# Tuning a nanobody against a Shinella phage tail assembly protein

The target is a phage tail assembly protein from Shinella, or possibly one domain of it.

Target sequence: MTTISLSKPISNGAKTVSSLTWRTIKLGDYPVILTACSSLAQGQLGAFSEDLLNLLAHFSGLPRSAVDEIDEVDGQPVLDSLADHLAAHMAKLKN

Starting nanobody, numbered sequentially along the chain: DVQLVESGGGLVQPGGSLRLSCAASESSSRPHTMAWYRQGPGEQRELVAVITSDGGTAYADSVKGRFTISRDNAKNMVYLLMSNLRPEDTAVYYCNRFLFGPWGQGTQVTVSS

Structure prediction before any mutation:
């Protein structure tokens, strides 16, 4: 399981969340992954596009309301951690 | 604060080879997952290849067996070796962080038909 610590913890309801752990990738996850990859490739860039935030919520298991609270200081580290998680899965599928 | 500089593009004949380079201006204490993308004339930008921090790779079906992504973490370099080039490989090639990052200017690859 890949986990990334947050420099600035967030709230999920009454719970404090100080780290994100990415779910195992399953066959049913491919549509949301492909949607996010397509948006990014088409230059729909911004630090946190709607498709990217949905991807973060999907793989963290957090509601969008909690993901929306992630501080900008944690933005790039969180994205890098998720990218590593997805890419490792893609690399295992080759050959 | 991260600048990505692609180079190594050019004009080649079908069946030829080129090696593209990607230099990152910012040095990090750990490498990140990197990717090559390309955008052909009138086309959407598409993912070509991905390389993980420890060297795992994945490729688009259209380039499997012809392109090889590699990296040199000590130099903060990522490479794309393109072999057996075809006219449909004509595009501007970009390197970037996988999933997110600002786009550089890219490097033009033209395969004359």
């Amino acid at each position: 399981m890949t986990t990334i610590s947050l420099s600035k913890p967030i709230s999920n309801g009454a719970k404090t969340v100080s780290s994100l752990t990415w779910r195992t990738i399953k066959l049913g996850d491919y549509p949301v992954i492909l949607t996010a990859c397509s948006s990014l490739a088409q230059g729909q860039l911004g630090a946190f596009s709607e498709d990217l935030l949905n991807l973060l919520a999907h793989f963290s298991g957090l509601p969008r309301s909690a993901v929306d609270e992630i501080d900008e200081v944690d933005g790039q580290p969180v994205l890098d951690s998720l990218a590593d998680h997805l890419a490792a899965h893609m690399a295992k599928l080759k050959n | 604060d991260v600048q990505l500089v692609e180079s190594g593009g050019g004009l080649v004949q079908p069946g030829g080879s080129l090696r593209l380079s990607c230099a990152a201006s910012e040095s990090s204490s750990r490498p990140h997952t990197m990717a090559w993308y390309r955008q052909g004339p009138g086309e959407q930008r598409e993912l070509v290849a991905v390389i993980t921090s420890d060297g795992g790779t994945a490729y688009a079906d259209s380039v499997k067996g012809r392109f090889t992504i590699s990296r040199d973490n000590a130099k903060n370099m990522v490479y794309l070796l393109m072999s057996n080039l075809r006219p449909e490989d004509t595009a501007v090639y970009y390197c970037n962080r996988f999933l997110f990052g600002p786009w550089g200017q890219g490097t033009q690859v033209t395969v004359s038909s």

All structures and binding changes here are computed predictions, not laboratory measurements.

## The CDR loops and the target's helices

The first mutant combines V50I, F98W and L99M. The binder's CDR2 residue Val50 grazes target Ala87 and Met90. In CDR3, Phe98 rests against target Cys37, Ala83, Ala87 and Met90, and Leu99 against target Leu40, Leu82 and Ala83. These substitutions reduce predicted affinity, so the starting design remains the baseline. No reliable pose emerges, though the larger or longer side chains may crowd this hydrophobic patch.

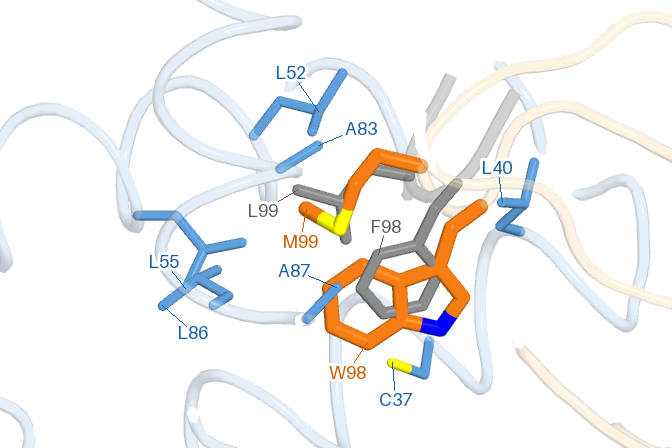
F98W and L99M near target Cys37, Leu40, Ala83 and Ala87, with old side chains gray, new ones orange and target residues blue. Only one of the repeated predictions is pictured each time, with dashes for its possible hydrogen bonds; a bond that most other predictions lack is treated as absent in the text.

Next come H32N, T33S and A58W. In CDR1, His32 hydrogen-bonds to target Asp80, while Thr33 hydrogen-bonds to target Asp84 and touches Ala87. Ala58, in CDR2, meets target Met90. With these mutations, the binder is predicted to grip far better, and all three enter the baseline. Asn32 only brushes the two aspartates, Ser33 keeps the bonds to Asp84, and Trp58 spans target Leu34 and Met90. The broad indole plausibly covers greasy surface that alanine cannot reach, although its contribution is not isolated.

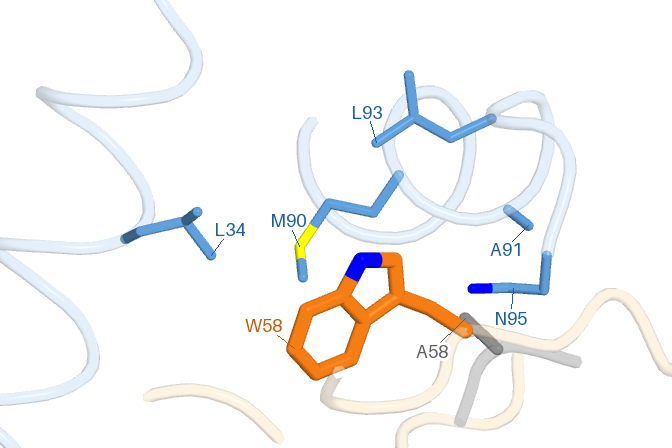
A58W beside target Leu34, Met90 and Ala91.

S33M, W58N and P102L replace the serine bonded to target Asp84, the tryptophan on target Leu34 and Met90, and a CDR3 proline skimming target Leu45. Predicted binding trails the baseline badly. The mutant has no dependable pose, but the chemistry suggests two costs: methionine lacks serine's hydroxyl, and asparagine offers little hydrophobic cover.

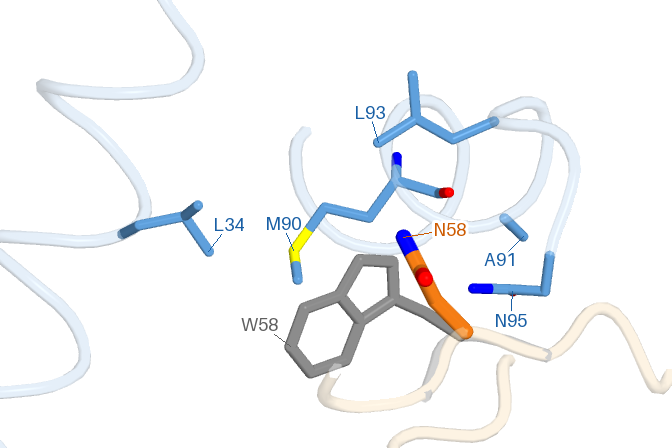
W58N laid onto the baseline's pose, near target Leu34 and Met90.

N32H, T57A and P102R alter three lightly engaged residues: Asn32 near target Asp80 and Asp84, Thr57 near target Ala91 and Asn95, and Pro102 near target Leu45. Our model estimates that they boost binding, and this mutant becomes the baseline. The restored His32 leans on Asp80, Ala57 still grazes Ala91, and Arg102 finds no steady partner. Elsewhere, the binder's Arg30 gains a salt bridge to Asp84 and Val50 settles against target Ala87. A better fit of CDR1 to the acidic patch may explain the gain.

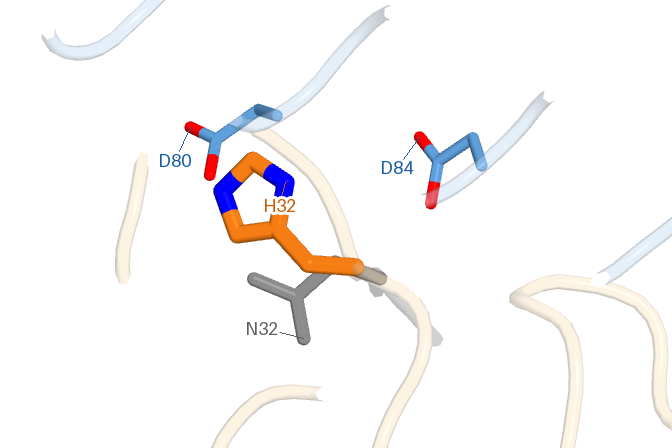
N32H beside target Asp80 and Asp84.

## Position 100 and the surface around target Leu79

S29D and S53G, at serines with no lasting target contact, accompany F100S, which removes a ring lying across target Gln76, Leu79 and Asp80. Scored against the target, this variant shows a predicted loss in affinity. Asp29 and Gly53 make no contacts, and Ser100 merely brushes target Leu40. Lost aromatic packing is the likeliest cause.

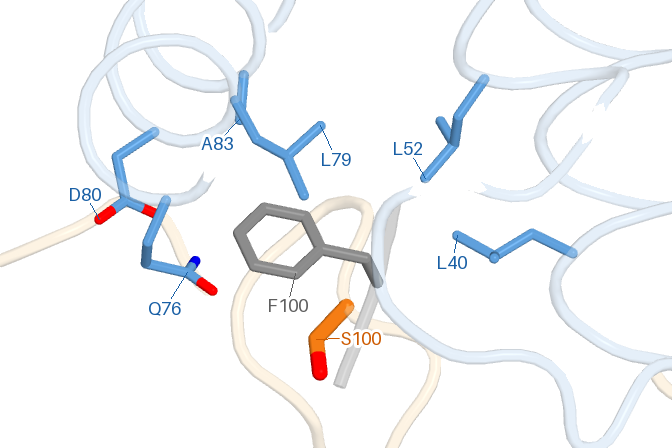
F100S near target Leu40, Gln76, Leu79 and Asp80.

Another mutant pairs S29D and F100S with R102P. Of the old residues, only Phe100 holds the target, at Gln76, Leu79 and Asp80. The substitutions reduce predicted affinity. Ser100 makes only glancing contacts, Pro102 makes none, and the binder's Arg30 shifts its salt bridge from target Asp84 to Asp80. Serine again looks too small, though S29D is present both times and could share the blame.

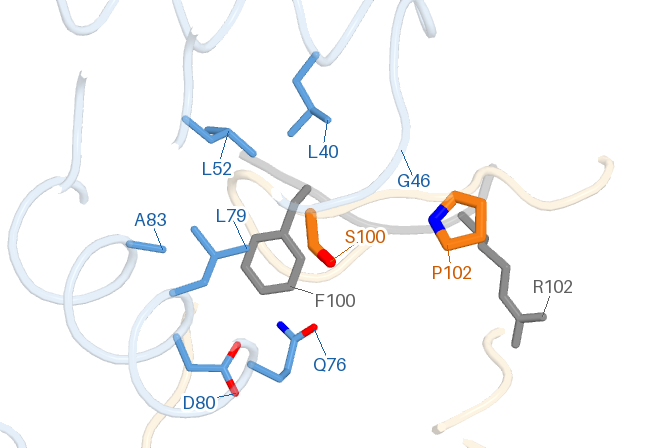
F100S and R102P, with target Gln76, Leu79 and Asp80.

R30L, G56D and F100D change the arginine paired with target Asp84, a glycine skimming target Ala91, and the ring on target Gln76, Leu79 and Asp80. With them, the binder is expected to grip worse. Asp56 stays marginal, while Leu30 and Asp100 lose touch with the target. Removing a positive charge and adding a carboxylate near Asp80 probably both suit this acidic helix poorly.

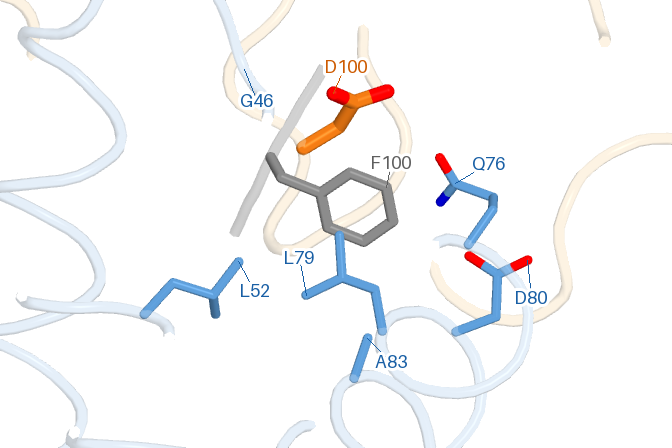
F100D near target Gln76, Leu79 and Asp80.

## Position 98 and the patch around target Ala83

R30Y, A57S and F98P act on Arg30, the partner of target Asp84; Ala57, close to target Ala91; and Phe98, nestled among target Cys37, Ala83, Leu86, Ala87 and Met90. Modelled binding falls far short of the baseline. Tyr30 lies against target Asp80 without a salt bridge, Ser57 remains peripheral, and Pro98 retains only Ala83. Proline probably leaves the patch underfilled and may also distort the loop.

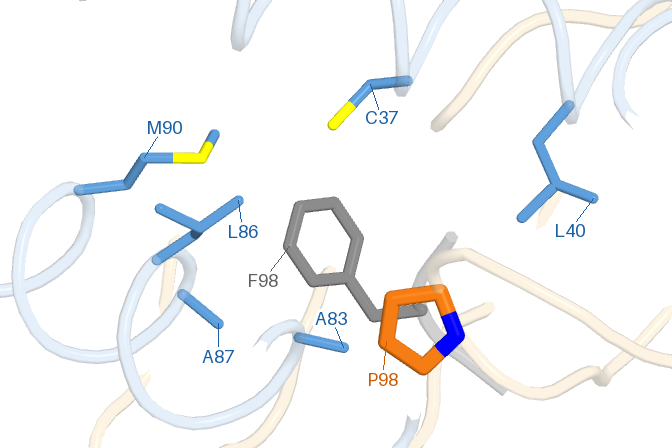
F98P among target Cys37, Ala83, Leu86, Ala87 and Met90.

F98I, F100Y and G101Y all fall in CDR3, where Phe98 fills the target's Ala83 patch, Phe100 covers target Gln76, Leu79 and Asp80, and Gly101 skims target Leu45. Our model estimates that they sharply diminish binding. Ile98 keeps only Ala83 and Tyr100 only Gln76, while Tyr101 reaches target Gly46 and Ala47. Those new loop contacts apparently cannot repay the packing lost on the helices.

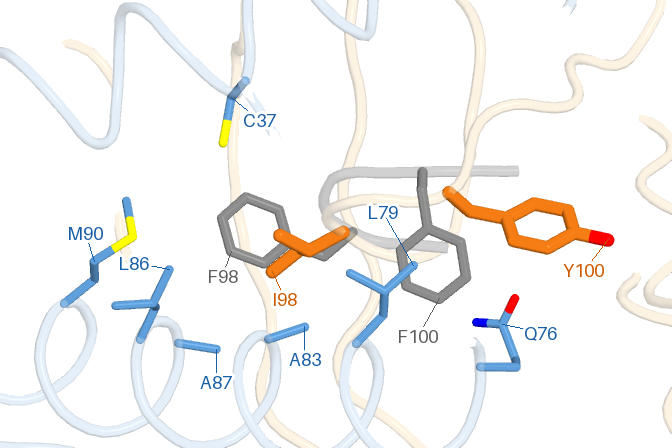
F98I and F100Y, with target Gln76, Leu79, Ala83 and Ala87.

R30P, A57L and F98L revisit the salt bridge to target Asp84, the light touch on target Ala91 and the ring in the Ala83 patch. For this variant, the prediction is a large loss in affinity. Pro30 makes no steady contact, and Leu57 adds nothing. Leu98 holds target Cys37, Ala83 and Ala87 but gives up Leu86 and Met90. The lost salt bridge, a stiffer CDR1 and thinner packing could each contribute.

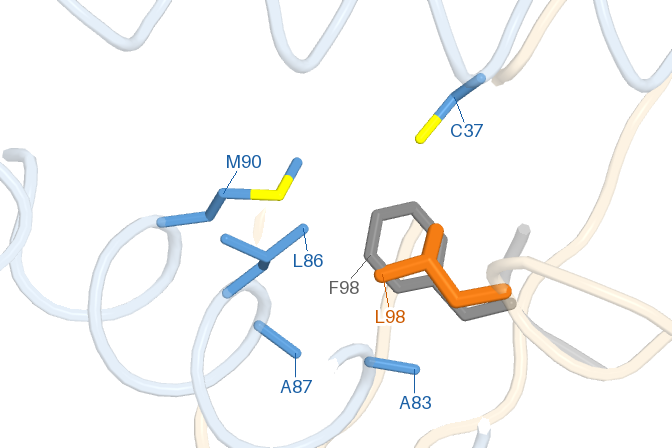
F98L near target Cys37, Ala83, Ala87 and Met90.

## The target's aspartates and their hydrophobic neighbours

S33N, L99V and F100W replace the serine bonded to target Asp84, the leucine touching target Leu40, Leu55 and Ala83, and the phenylalanine over target Gln76, Leu79 and Asp80. These substitutions greatly reduce predicted affinity. Asn33 still hydrogen-bonds to Asp84 but loses the backbone bond, Val99 no longer reaches Leu55, and Trp100 releases Asp80. Even chemically similar replacements seem able to spoil the fit when combined.

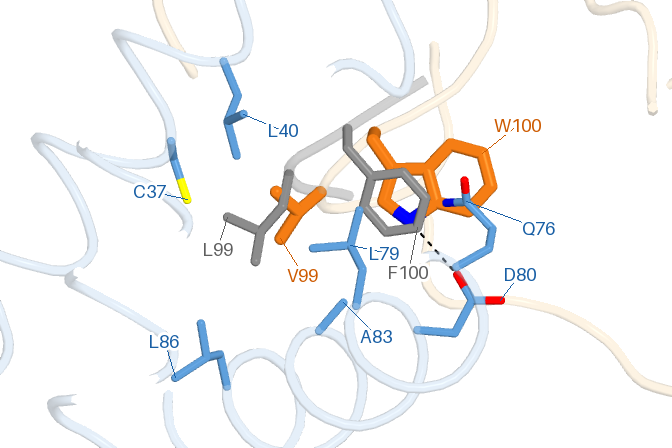
L99V and F100W, with target Leu40, Gln76, Leu79 and Ala83.

R30K and S33D change two partners of target Asp84, while F100Y adds a hydroxyl to the ring over target Leu79. The binder is predicted to grip worse. Lys30 only grazes Asp84, Asp33 brings its own negative charge close to it, and Tyr100 retains just target Gln76. Charge repulsion is a likely cost, alongside the reduced packing.

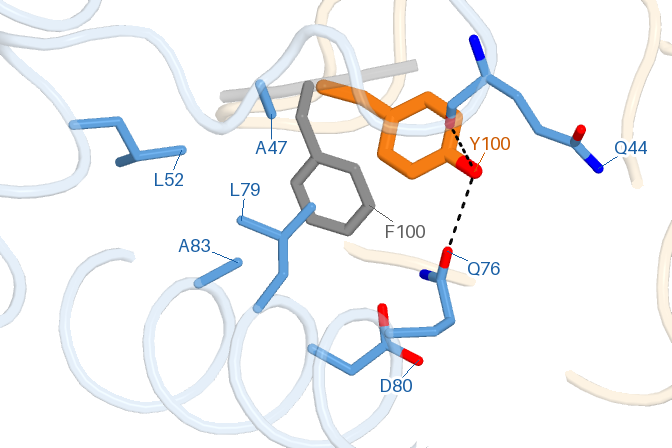
F100Y near target Gln76, Leu79 and Asp80.

The next mutant carries S33R, Y59N and L99P. Ser33 bonds to target Asp84, Tyr59 has no steady contact, and Leu99 touches target Leu40, Leu55 and Ala83. Computed binding lags far behind the baseline. Arg33 forms salt bridges with target Asp80 and Asp84, but the binder's Arg30 loses its own. Asn59 touches nothing, and Pro99 keeps only Leu40. The new charge pairs may largely replace existing interactions, while proline strips away hydrophobic contact.

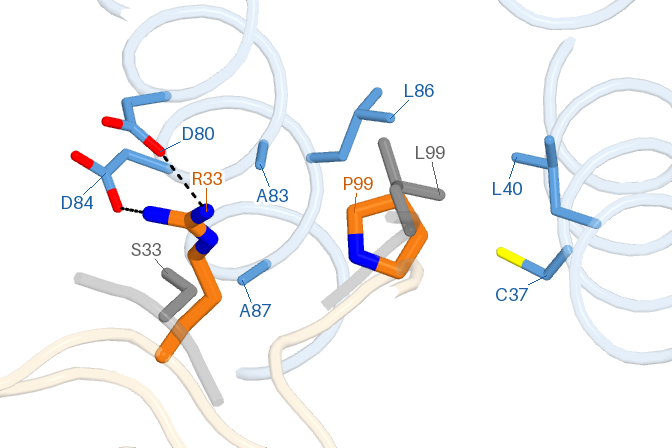
S33R and L99P, with target Leu40, Asp80, Ala83 and Asp84.

V50F and T52Y enlarge two CDR2 residues resting on target Ala87, and R97L removes CDR3's salt bridge to target Asp80. Our model estimates that binding is greatly diminished. Without a trustworthy pose, the cause is uncertain. Two rings may not fit where the helix approaches so closely, and leucine cannot balance an aspartate's charge.

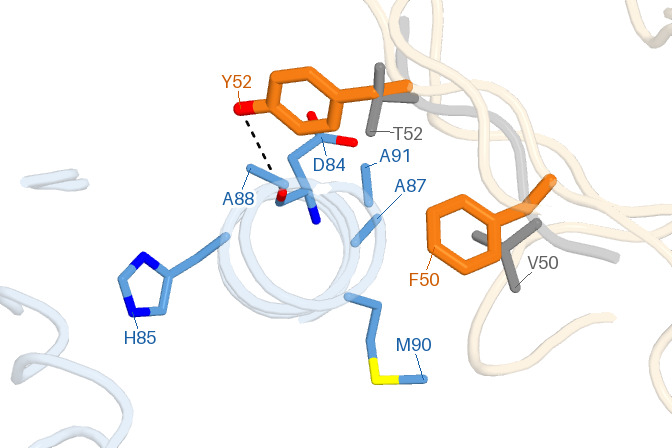
V50F and T52Y near target Ala87, Ala88 and Met90.

R30F, H32R and A57Y alter the arginine paired with target Asp84, the histidine on target Asp80 and the alanine near target Ala91. This variant shows essentially no change in predicted affinity, and the baseline stays. Phe30 loses contact and Tyr57 remains at the fringe, but Arg32 takes over the salt bridge to Asp84. This suggests that the positive charge can come from either CDR1 position.

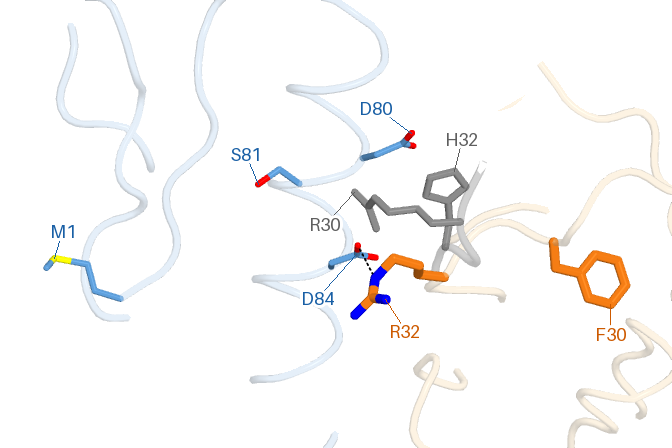
R30F and H32R near target Asp80 and Asp84.

## CDR3 and the surrounding contacts

H32Y, T52I and F100Y change residues lying against target Asp80, Ala87 and the Gln76–Asp80 stretch, respectively. The substitutions strongly reduce predicted affinity. Tyr32 keeps Asp80, and Ile52 adds target Ala88. Tyr100 touches target Ala47 and Gln76 but leaves Leu79 and Asp80. It loses those two in every mutant carrying it, so its hydroxyl may push the ring out of place.

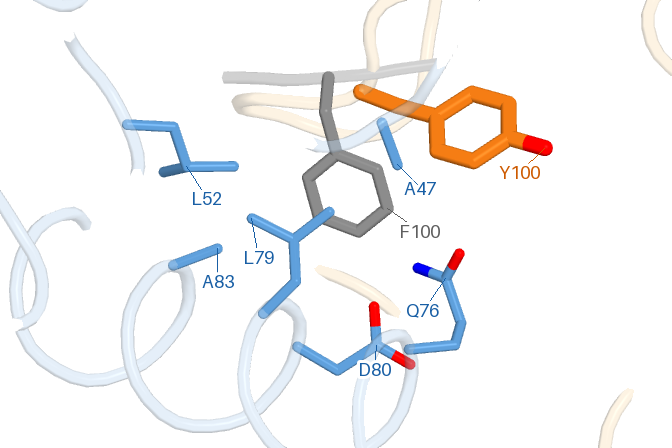
F100Y with target Ala47, Gln76, Leu79 and Asp80.

S33T, Y59G and F98L replace the serine on target Asp84, a tyrosine with no steady contact, and the ring in the target's Ala83 patch. The binder is predicted to grip about the same, and the mutations are not kept. Thr33 retains a hydrogen bond to Asp84 and touches target Ala87, while Gly59 touches nothing. Leu98 holds only Ala83, but the binder's Leu99 gains target Leu82 and a backbone hydrogen bond with target Gly46. These adjustments may compensate, so Phe98 is not indispensable in every setting.

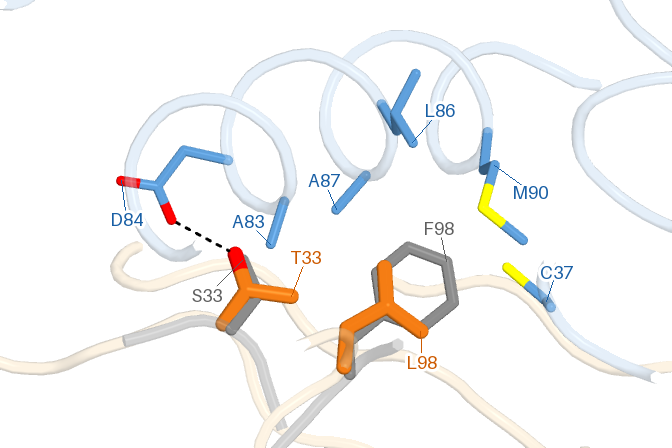
S33T and F98L, with target Ala83, Asp84 and Ala87.

R30Y, F98I and G101Y change the salt bridge to target Asp84, the ring in the Ala83 patch and the glycine near target Leu45. Predicted binding is far below the baseline's. Tyr30 only brushes Asp84, Ile98 keeps just Ala83, and Tyr101 again meets target Gly46 and Ala47. The binder's framework also loses contacts with target Cys37, Ala41 and Gln42, suggesting a wider disturbance.

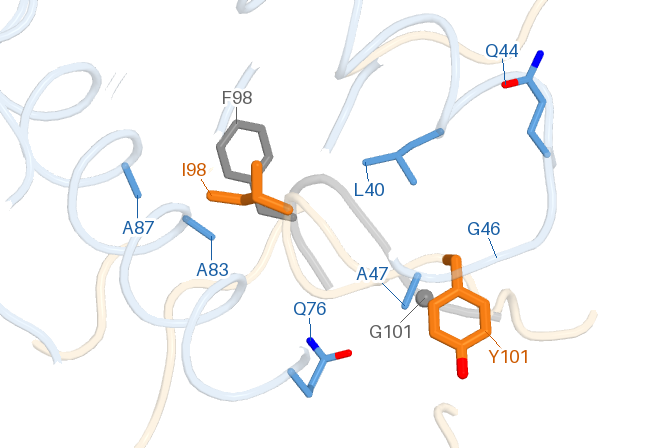
F98I and G101Y near target Gly46, Ala47 and Ala83.

## What this target wants from a binder

The best design is the fourth mutant, which differs from the start by T33S, T57A, A58W and P102R. It has a confidently modelled interface and far better predicted binding than the starting nanobody.

Final sequence: DVQLVESGGGLVQPGGSLRLSCAASESSSRPHSMAWYRQGPGEQRELVAVITSDGGAWYADSVKGRFTISRDNAKNMVYLLMSNLRPEDTAVYYCNRFLFGRWGQGTQVTVSS

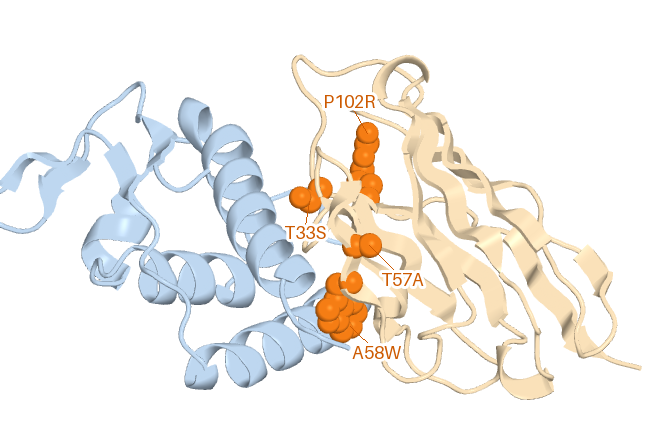
The final complex, with the target pale blue, the binder pale orange and the side chains that differ from the start as orange spheres.

The predictions favor a hydrophobic CDR3, with Phe98 among target Cys37, Ala83, Leu86, Ala87 and Met90, Leu99 against target Leu40 and Leu55, and Phe100 over target Leu79. Every mutant that replaces Leu99 or Phe100 fares worse, whereas leucine at 98 is tolerated in one combination. In CDR2, they favor Trp58, which covers target Leu34 and Met90 and hydrogen-bonds to target Tyr30, and compact residues at 50 and 52 against target Ala87. The binder's Tyr37, Arg45, Leu47 and Trp103 add framework support along the target's Cys37–Gln44 stretch.

The target's Asp80 and Asp84 call for positive and hydrogen-bonding partners: Arg97, an arginine at 30 or 32, and a small hydroxyl side chain at 33. The predictions discourage acidic residues near these aspartates, proline at 98 or 99, and added bulk facing Ala87. Because mutations always come in groups, these preferences are inferences from recurring patterns rather than effects of single residues.